# Designing a minibinder against a Paenibacillus response regulatory protein

The target is a response regulatory domain-containing protein from Paenibacillus.

Target sequence: MRAILVDDEQLALRQLRQMLECDVGGVEVIEMCMDPSQVVDMTTKHQPDVVFLDIHMPGINGLQLGEQLQSAVPGTEIVFVTGCGQCTADAFKLNALDYILKPIQADRLRQTVQHLREKQKANEETDLNSQRH

Starting binder sequence: SNARYAREIERFLEAIIAQFERYKRYKASGKDPAKARAMLEAVIAQAKLLGNLMAEFRRELAADDPNREKLERLMRENERVYRELLRERQ

Co-folded model of the target and the binder:
């Protein structure tokens, strides 16, 4: 399973990469992006299975970026990452796979990755054997 | 930059310490031992993760990088906090 991570903070990117590759496993982080202006082109080029996208980046609305990605790369799932515990489900009624609160917890992230695997298997009848989980 | 990343690491350690203090207050209240345990396990996981990221950053820094000394002080502090967290786990 191939992922792109998007966040304007290097710590957030490195934390999530380590959790996906080492703690959860079965996810390869192919790009980490700190510049939201590059995300649509990068996602179009790489065609990842999932983009983990920070909502709160300076100068950009991450929800609007998620909508652009869903339109430009409909085969890619979106997982939003947010620091706002008061955000309502109505504010995030996109076709996103999941919403994760910061600080990201490994058990929560494992649930999200399992959901990705189940959706990917149902769509393509592909064995999850490519990532040993 | 290396200086910006070092500041991000420092802020995360401060947040870990603050979360540990919130755990101690919640535990002292006696309200919900299962929730107190979950709070502790979350802080332990964050301290362990930060330790791994600090070690990774140290390996990337040049020997003469001005941020190396600050990082090593932060690593010692995180190790001290982590040991205290493990003692709390029972």
């Amino acid at each position: 399973m191939r992922a792109i991570l998007v966040d304007d903070e290097q710590l957030a990117l490195r934390q999530l990469r380590q959790m996906l590759e080492c703690d959860v496993g079965g996810v390869e982080v192919i790009e980490m992006c700190m510049d939201p202006s590059q995300v649509v082109d990068m996602t179009t080029k790489h065609q990842p299975d999932v983009v983990f996208l920070d909502i709160h980046m300076p100068g950009i609305n991450g929800l609007q970026l998620g909508e652009q990605l869903q339109s430009a790369v409909p085969g890619t799932e979106i997982v939003f990452v947010t620091g706002c515990g008061q955000c309502t489900a109505d504010a995030f009624k996109l076709n996103a796979l999941d919403y994760i609160l910061k600080p990201i917890q490994a058990d929560r992230l494992r649930q999200t990755v399992q959901h990705l695997r189940e959706k990917q298997k149902a769509n393509e009848e592909t064995d999850l054997n490519s990532q040993r989980h | 930059s290396n200086a910006r990343y070092a500041r991000e690491i420092e802020r995360f350690l401060e947040a870990i310490i603050a979360q540990f203090e919130r755990y101690k207050r919640y535990k002292a209240s006696g309200k919900d031992p299962a929730k107190a345990r979950a709070m502790l396990e979350a802080v332990i996981a964050q301290a362990k993760l930060l330790g791994n990221l600090m070690a990774e950053f140290r390996r990337e820094l040049a020997a003469d990088d001005p941020n190396r000394e600050k990082l090593e002080r932060l690593m010692r502090e995180n190790e001290r906090v982590y040991r205290e967290l493990l003692r709390e786990r029972q």

All structures and outcomes here are computational predictions, judged at the binding interface rather than measured.

1. The first mutant, R4E, L53M and E56L, scores far below the starting design. Originally, binder Arg4 hydrogen-bonds to the backbone of target Asp8, Leu53 rests against target Arg14 and Gln15, and Glu56 forms salt bridges with target Arg14 and Arg17. The mutant has no reliable bound model, but leucine cannot make those bridges, and Glu4 may repel the target's aspartate. The start remains the running best.

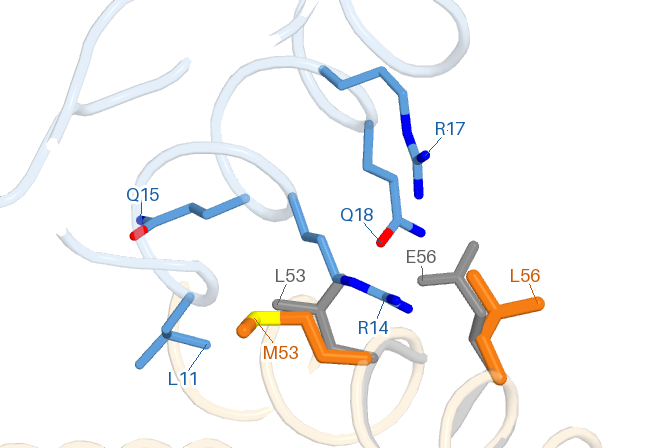
L53M and E56L overlaid on the starting pose, with old side chains gray, new ones orange, and target residues, including Arg14, Gln15 and Arg17, blue. Throughout, dashed lines are the polar contacts of just the one model drawn; the text goes by what most predictions agree on, which may be fewer bonds.

2. With Y5D, F12I and E60D, predicted affinity decreases sharply. Binder Tyr5 lies across target Gln10, Leu11 and Arg14, Phe12 meets target Leu11, and Glu60 pairs with target Arg14. The new contacts are uncertain, but Asp5 would put a charge beside a greasy leucine, and the shorter Asp60 may struggle to reach the arginine.

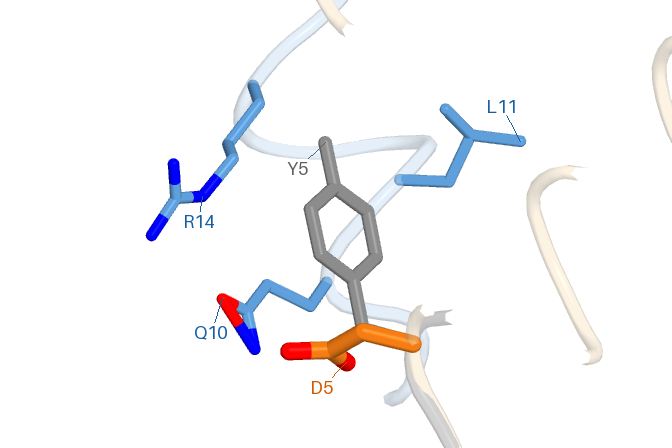
Y5D overlaid on the starting pose beside target Gln10, Leu11 and Arg14.

3. Combining E8N, A42V and E60G is predicted to destabilize the complex severely. Binder Glu8 sits against target Glu9 and Leu11 and hydrogen-bonds to the backbone of target Gln10 and Leu11, while Ala42 only grazes target Gln105. No dependable pose emerges. Asparagine may be too short for those hydrogen bonds, and Gly60 gives up a salt bridge while possibly loosening its helix.

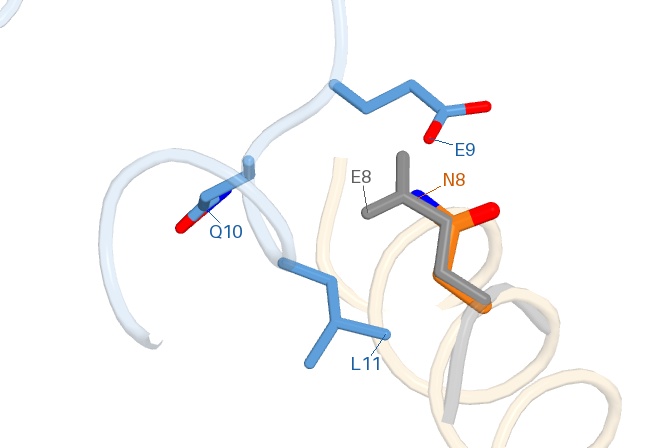
E8N on the starting pose, with target Glu9, Gln10 and Leu11.

4. The I9L, F12L and E60D mutant is expected to be a much weaker binder. In the running best, binder Ile9 brushes target Leu11 and Phe12 packs against it. These swaps look conservative, yet the mutant cannot be placed with confidence. Shortening binder Glu60, a partner of target Arg14, is again a suspect, though the leucines could also be responsible.

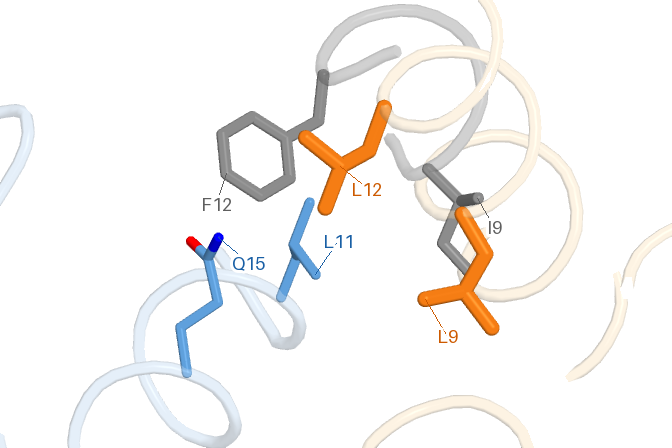
F12L and I9L with target Leu11 and Gln15.

5. Predicted affinity decreases steeply with I9L, A42V and E56K. Binder Ile9 and Ala42 make only glancing contacts, whereas Glu56 pairs with target Arg14 and Arg17. Lysine would turn that attraction into repulsion, a plausible explanation, although the mutant's binding geometry is unresolved.

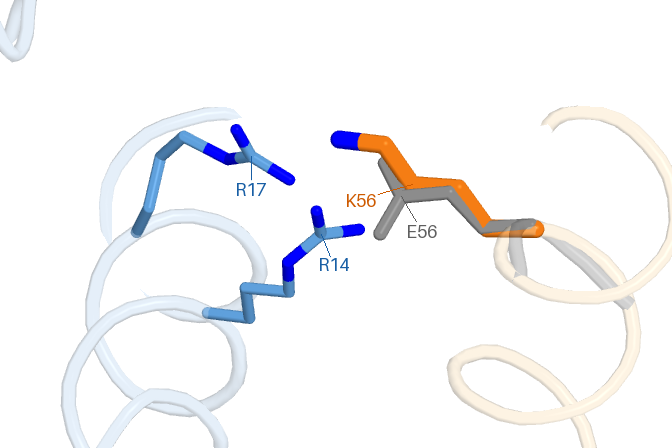
E56K on the starting pose, beside target Arg14 and Arg17.

6. Together, R4H, L49H and E60W score far below the running best. Binder Leu49, on the second helix, normally nestles against target Gln15, Gln18 and Met19, where a more polar histidine may fit poorly. Trp60 cannot form a salt bridge with target Arg14, and His4 may fall short of target Asp8. Without a trustworthy pose, these remain inferences.

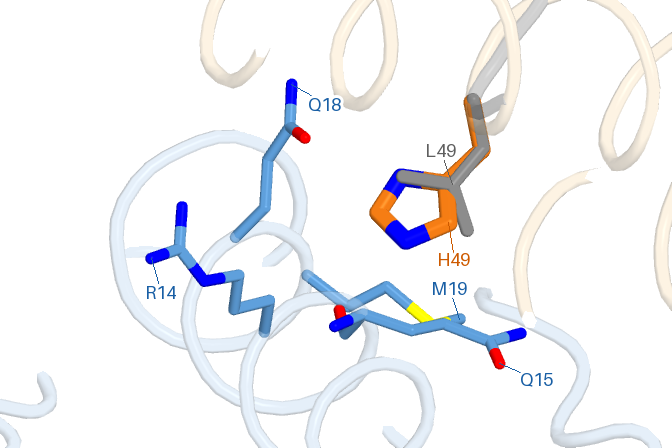
L49H on the starting pose, with target Arg14, Gln15, Gln18 and Met19.

7. Swapping in Y5E, I9V and Q46I is predicted to destabilize the complex greatly. Binder Ile9 and Gln46 only skim target Leu11 and Pro103, respectively, so suspicion falls on the more engaged Tyr5. The new arrangement is unclear, but glutamate, like aspartate earlier, is probably a poor cover for target Leu11.

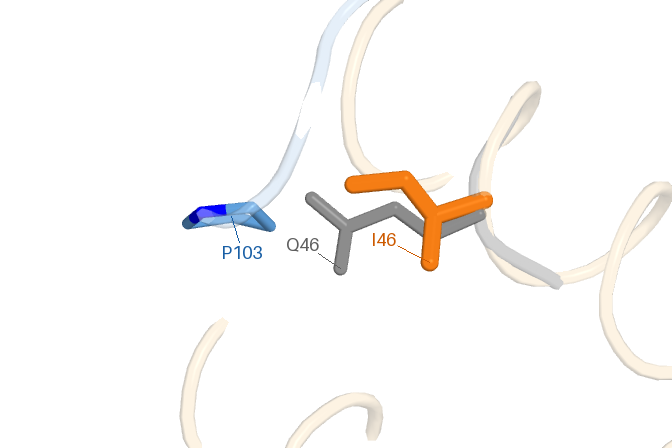
Q46I on the starting pose, near target Pro103.

8. With Y5L, L53V and N67V, predicted affinity increases sharply. Binder Leu5 keeps the tyrosine's contacts with target Gln10, Leu11 and Arg14. Val53 still meets target Arg14 and Gln15 and now reaches Leu11 too. Elsewhere, binder Ile9 and Leu50 settle against target Leu11, and Phe12 picks up target Gln15. Position 67, on the binder's third helix, has no persistent target contact before or after. The smaller side chains may let the helices close around the target's leucine, though no single swap can take the credit. All three carry forward in the new running best.

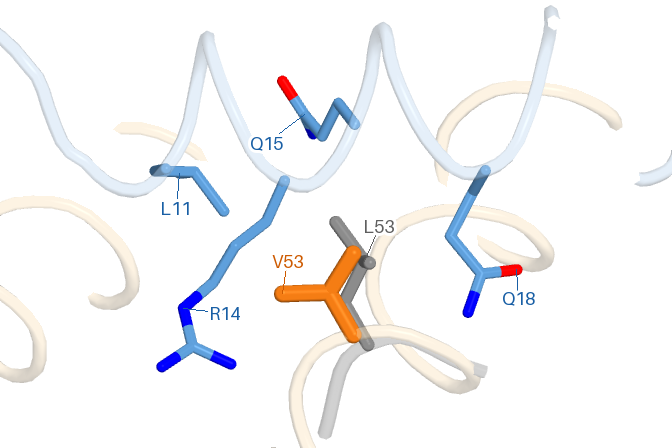
L53V among target Leu11, Arg14, Gln15 and Gln18.

9. The S1D, L5Y and F12Y mutant scores about level with the running best. Binder Tyr5 touches the same target residues as Leu5, Tyr12 retains the contacts with target Leu11 and Gln15, and Asp1 loses only a faint touch on target Gln10. Binder position 5 therefore seems to accept either leucine or tyrosine. These swaps are not kept.

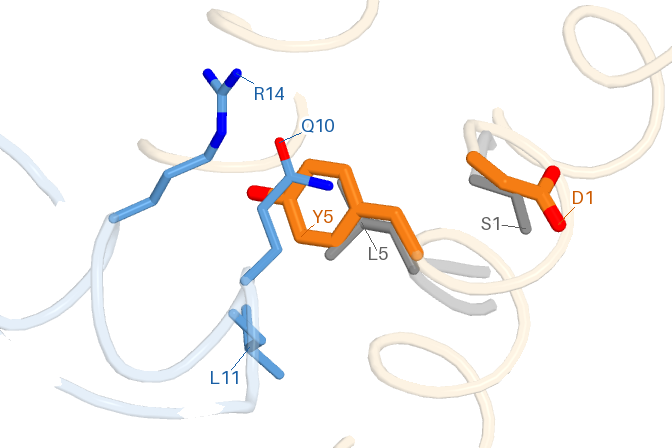
L5Y and S1D with target Gln10, Leu11 and Arg14.

10. A much weaker binder is expected from L5Y, V53E and E56D. No convincing complex is modelled, but tyrosine was just tolerated, which points toward the other swaps. Binder Glu53 would bring a charge to where valine covers target Leu11, and Asp56 keeps its charge but has less reach toward target Arg14 and Arg17.

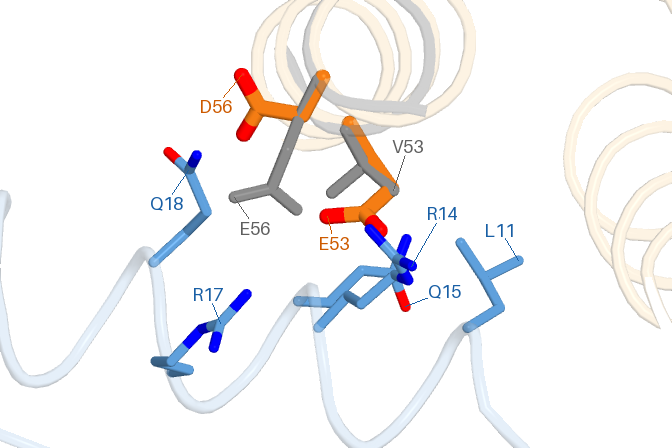
V53E and E56D overlaid on the earlier pose, near target Leu11, Arg14 and Arg17.

11. The combination A6V, F12A and Q19M is predicted to stabilize the complex. Binder Phe12 lay against target Leu11 and Gln15, whereas Ala12 hardly reaches Leu11. Binder positions 6 and 19 make no lasting target contact in either design. The contacts do not explain the gain, although they suggest that the aromatic ring is dispensable here. This mutant becomes the running best.

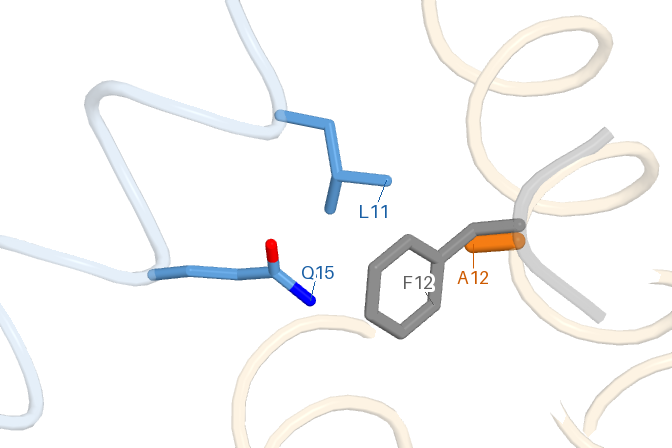
F12A beside target Leu11 and Gln15.

12. Predicted affinity decreases greatly with L5M, E8D and L50A. Binder Met5 holds on to target Gln10 and Leu11 but loses Arg14, and Ala50 gives up the leucine's contact with target Leu11. Binder Asp8 still touches that residue, but loses the glutamate's backbone hydrogen bonds and its packing against target Glu9, while staying near Glu9's negative charge. The shorter acid seems to keep the repulsion without the compensation, though any of these losses could contribute.

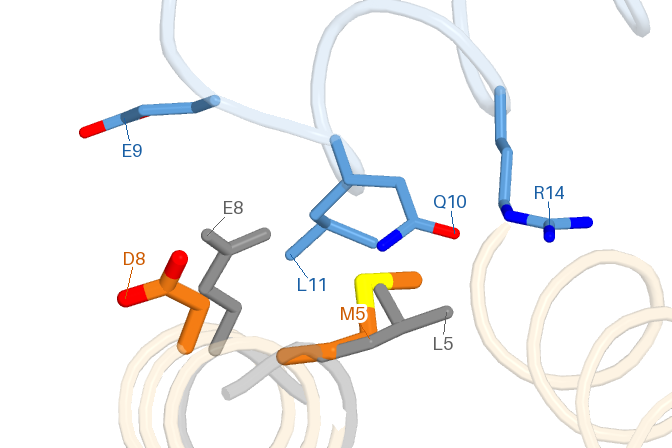
E8D and L5M with target Glu9, Gln10, Leu11 and Arg14.

13. The L5V, E8K and L49I mutant scores far below the running best. Lysine might seem a good partner for target Glu9, but binder Glu8 accepts backbone hydrogen bonds at the start of a target helix, a job lysine's side chain cannot do. Branching near the backbone in binder Val5 and Ile49 could also disturb packing. The pose is too uncertain to check either idea.

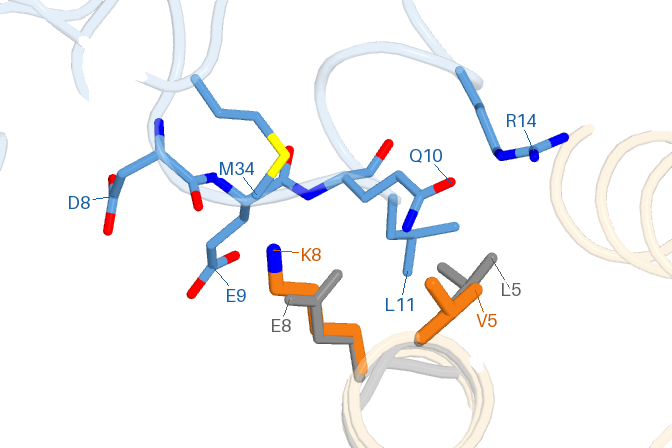
E8K and L5V on the earlier pose, near target Glu9, Gln10, Leu11 and Arg14.

14. Introducing S1N, E8L and L49I is predicted to destabilize the complex severely. Binder Ser1 is peripheral, but Leu8 cannot reproduce the glutamate's hydrogen bonds, and Ile49 reshapes a side chain that rests on target Gln15 and Met19. No firm binding mode is found, so removing the like charge near target Glu9 apparently does not offset the costs.

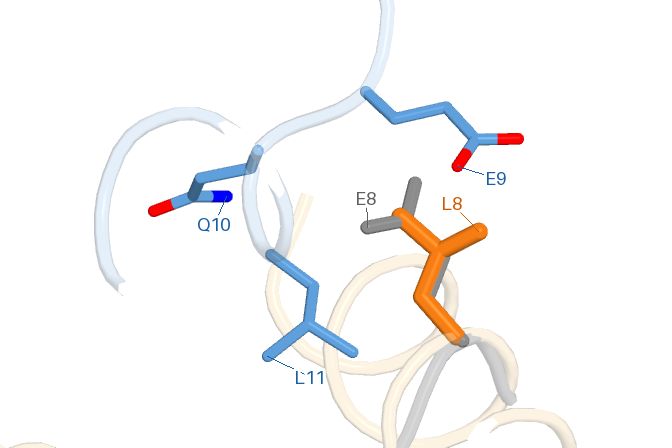
E8L on the earlier pose, beside target Glu9, Gln10 and Leu11.

15. With L5Y, V53A and E77I, the design is expected to be a far weaker binder. Binder Glu77 has no regular target partner, and Tyr5 was tolerated earlier, albeit with a ring at position 12. Alanine may be too small to replace Val53 against target Leu11, Arg14 and Gln15, though the new contacts cannot be assigned reliably.

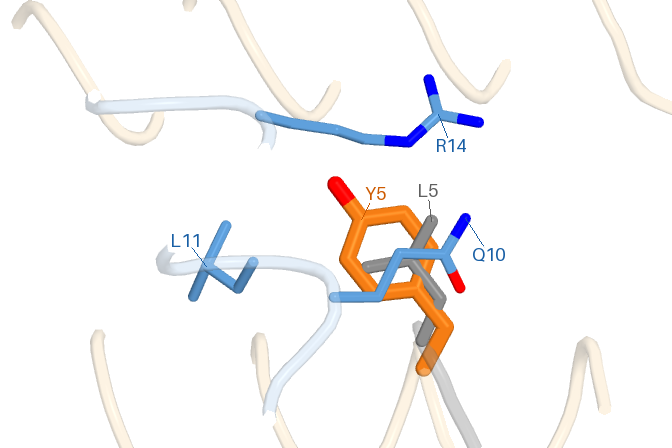
L5Y with target Gln10, Leu11 and Arg14.

16. The swaps R4Y, E56Q and E60Q bring a large decrease in predicted affinity. Glutamine is about the size of glutamate but neutral, so it cannot preserve the salt bridges to target Arg14 and Arg17. That suggests charge matters here. However, replacing binder Arg4 also endangers its hydrogen bond to target Asp8, and the mutant's placement is in doubt.

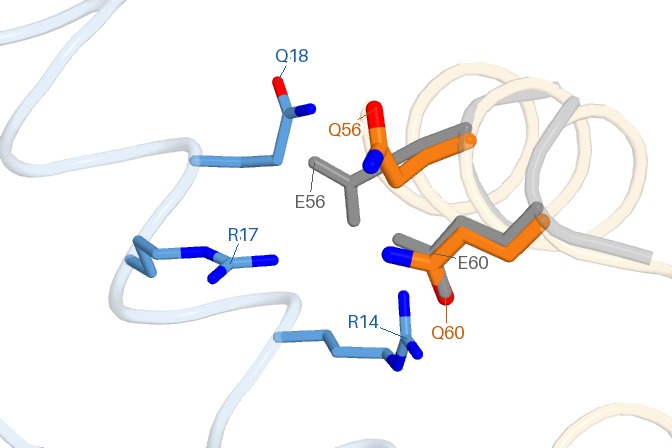
E56Q and E60Q on the earlier pose, with target Arg14, Arg17 and Gln18.

17. A mutant carrying L5N, E56M and F57W scores far below the running best. Binder Asn5 offers target Leu11 less nonpolar surface, and Met56 has no charge to pair with target Arg14 and Arg17. Binder Phe57 only grazes the former arginine, and tryptophan might crowd it. No credible pose is available to separate these effects.

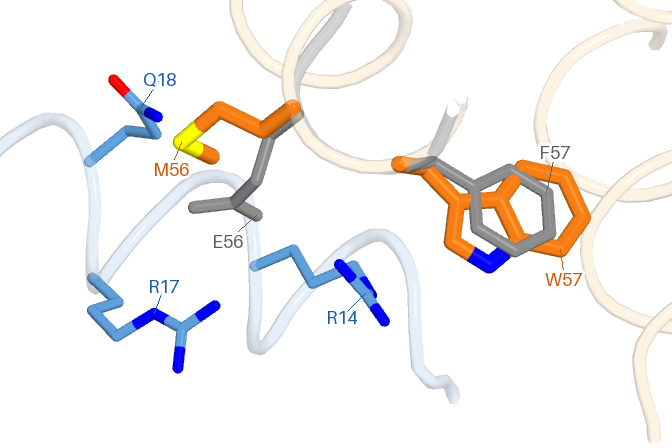
E56M and F57W on the earlier pose, near target Arg14, Arg17 and Gln18.

The best design overall is mutant 11, which carries Y5L, A6V, F12A, Q19M, L53V and N67V and is expected to be a much stronger binder than the start.

Final binder sequence: SNARLVREIERALEAIIAMFERYKRYKASGKDPAKARAMLEAVIAQAKLLGNVMAEFRRELAADDPVREKLERLMRENERVYRELLRERQ

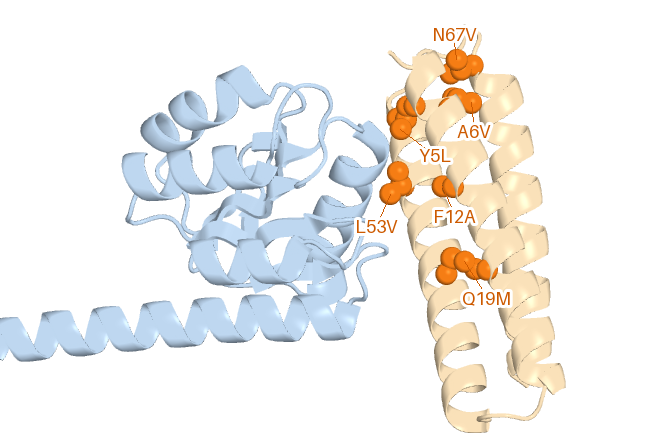
The final complex, with the target pale blue, the binder pale orange, and side chains that differ from the start as orange spheres.

For this target, the predictions favor a snug nonpolar surround for its Leu11, built from binder Leu5, Ile9, Leu50 and Val53, with Leu49 alongside on target Gln15 and Met19. Binder position 5 can also take tyrosine in at least one setting, and position 12 needs no large side chain. Around that core, they favor binder Arg4 and Glu8 for hydrogen bonds to the target's backbone, Glu56 for salt bridges with target Arg14 and Arg17, and Glu60 for another with target Arg14.

The predictions argue against shortening, neutralizing or reversing those glutamates, putting acids at binder positions 5 or 53, trimming positions 50 or 53 to alanine, and replacing Leu49. Because every swap came with others, these preferences are inferred from patterns across the mutants.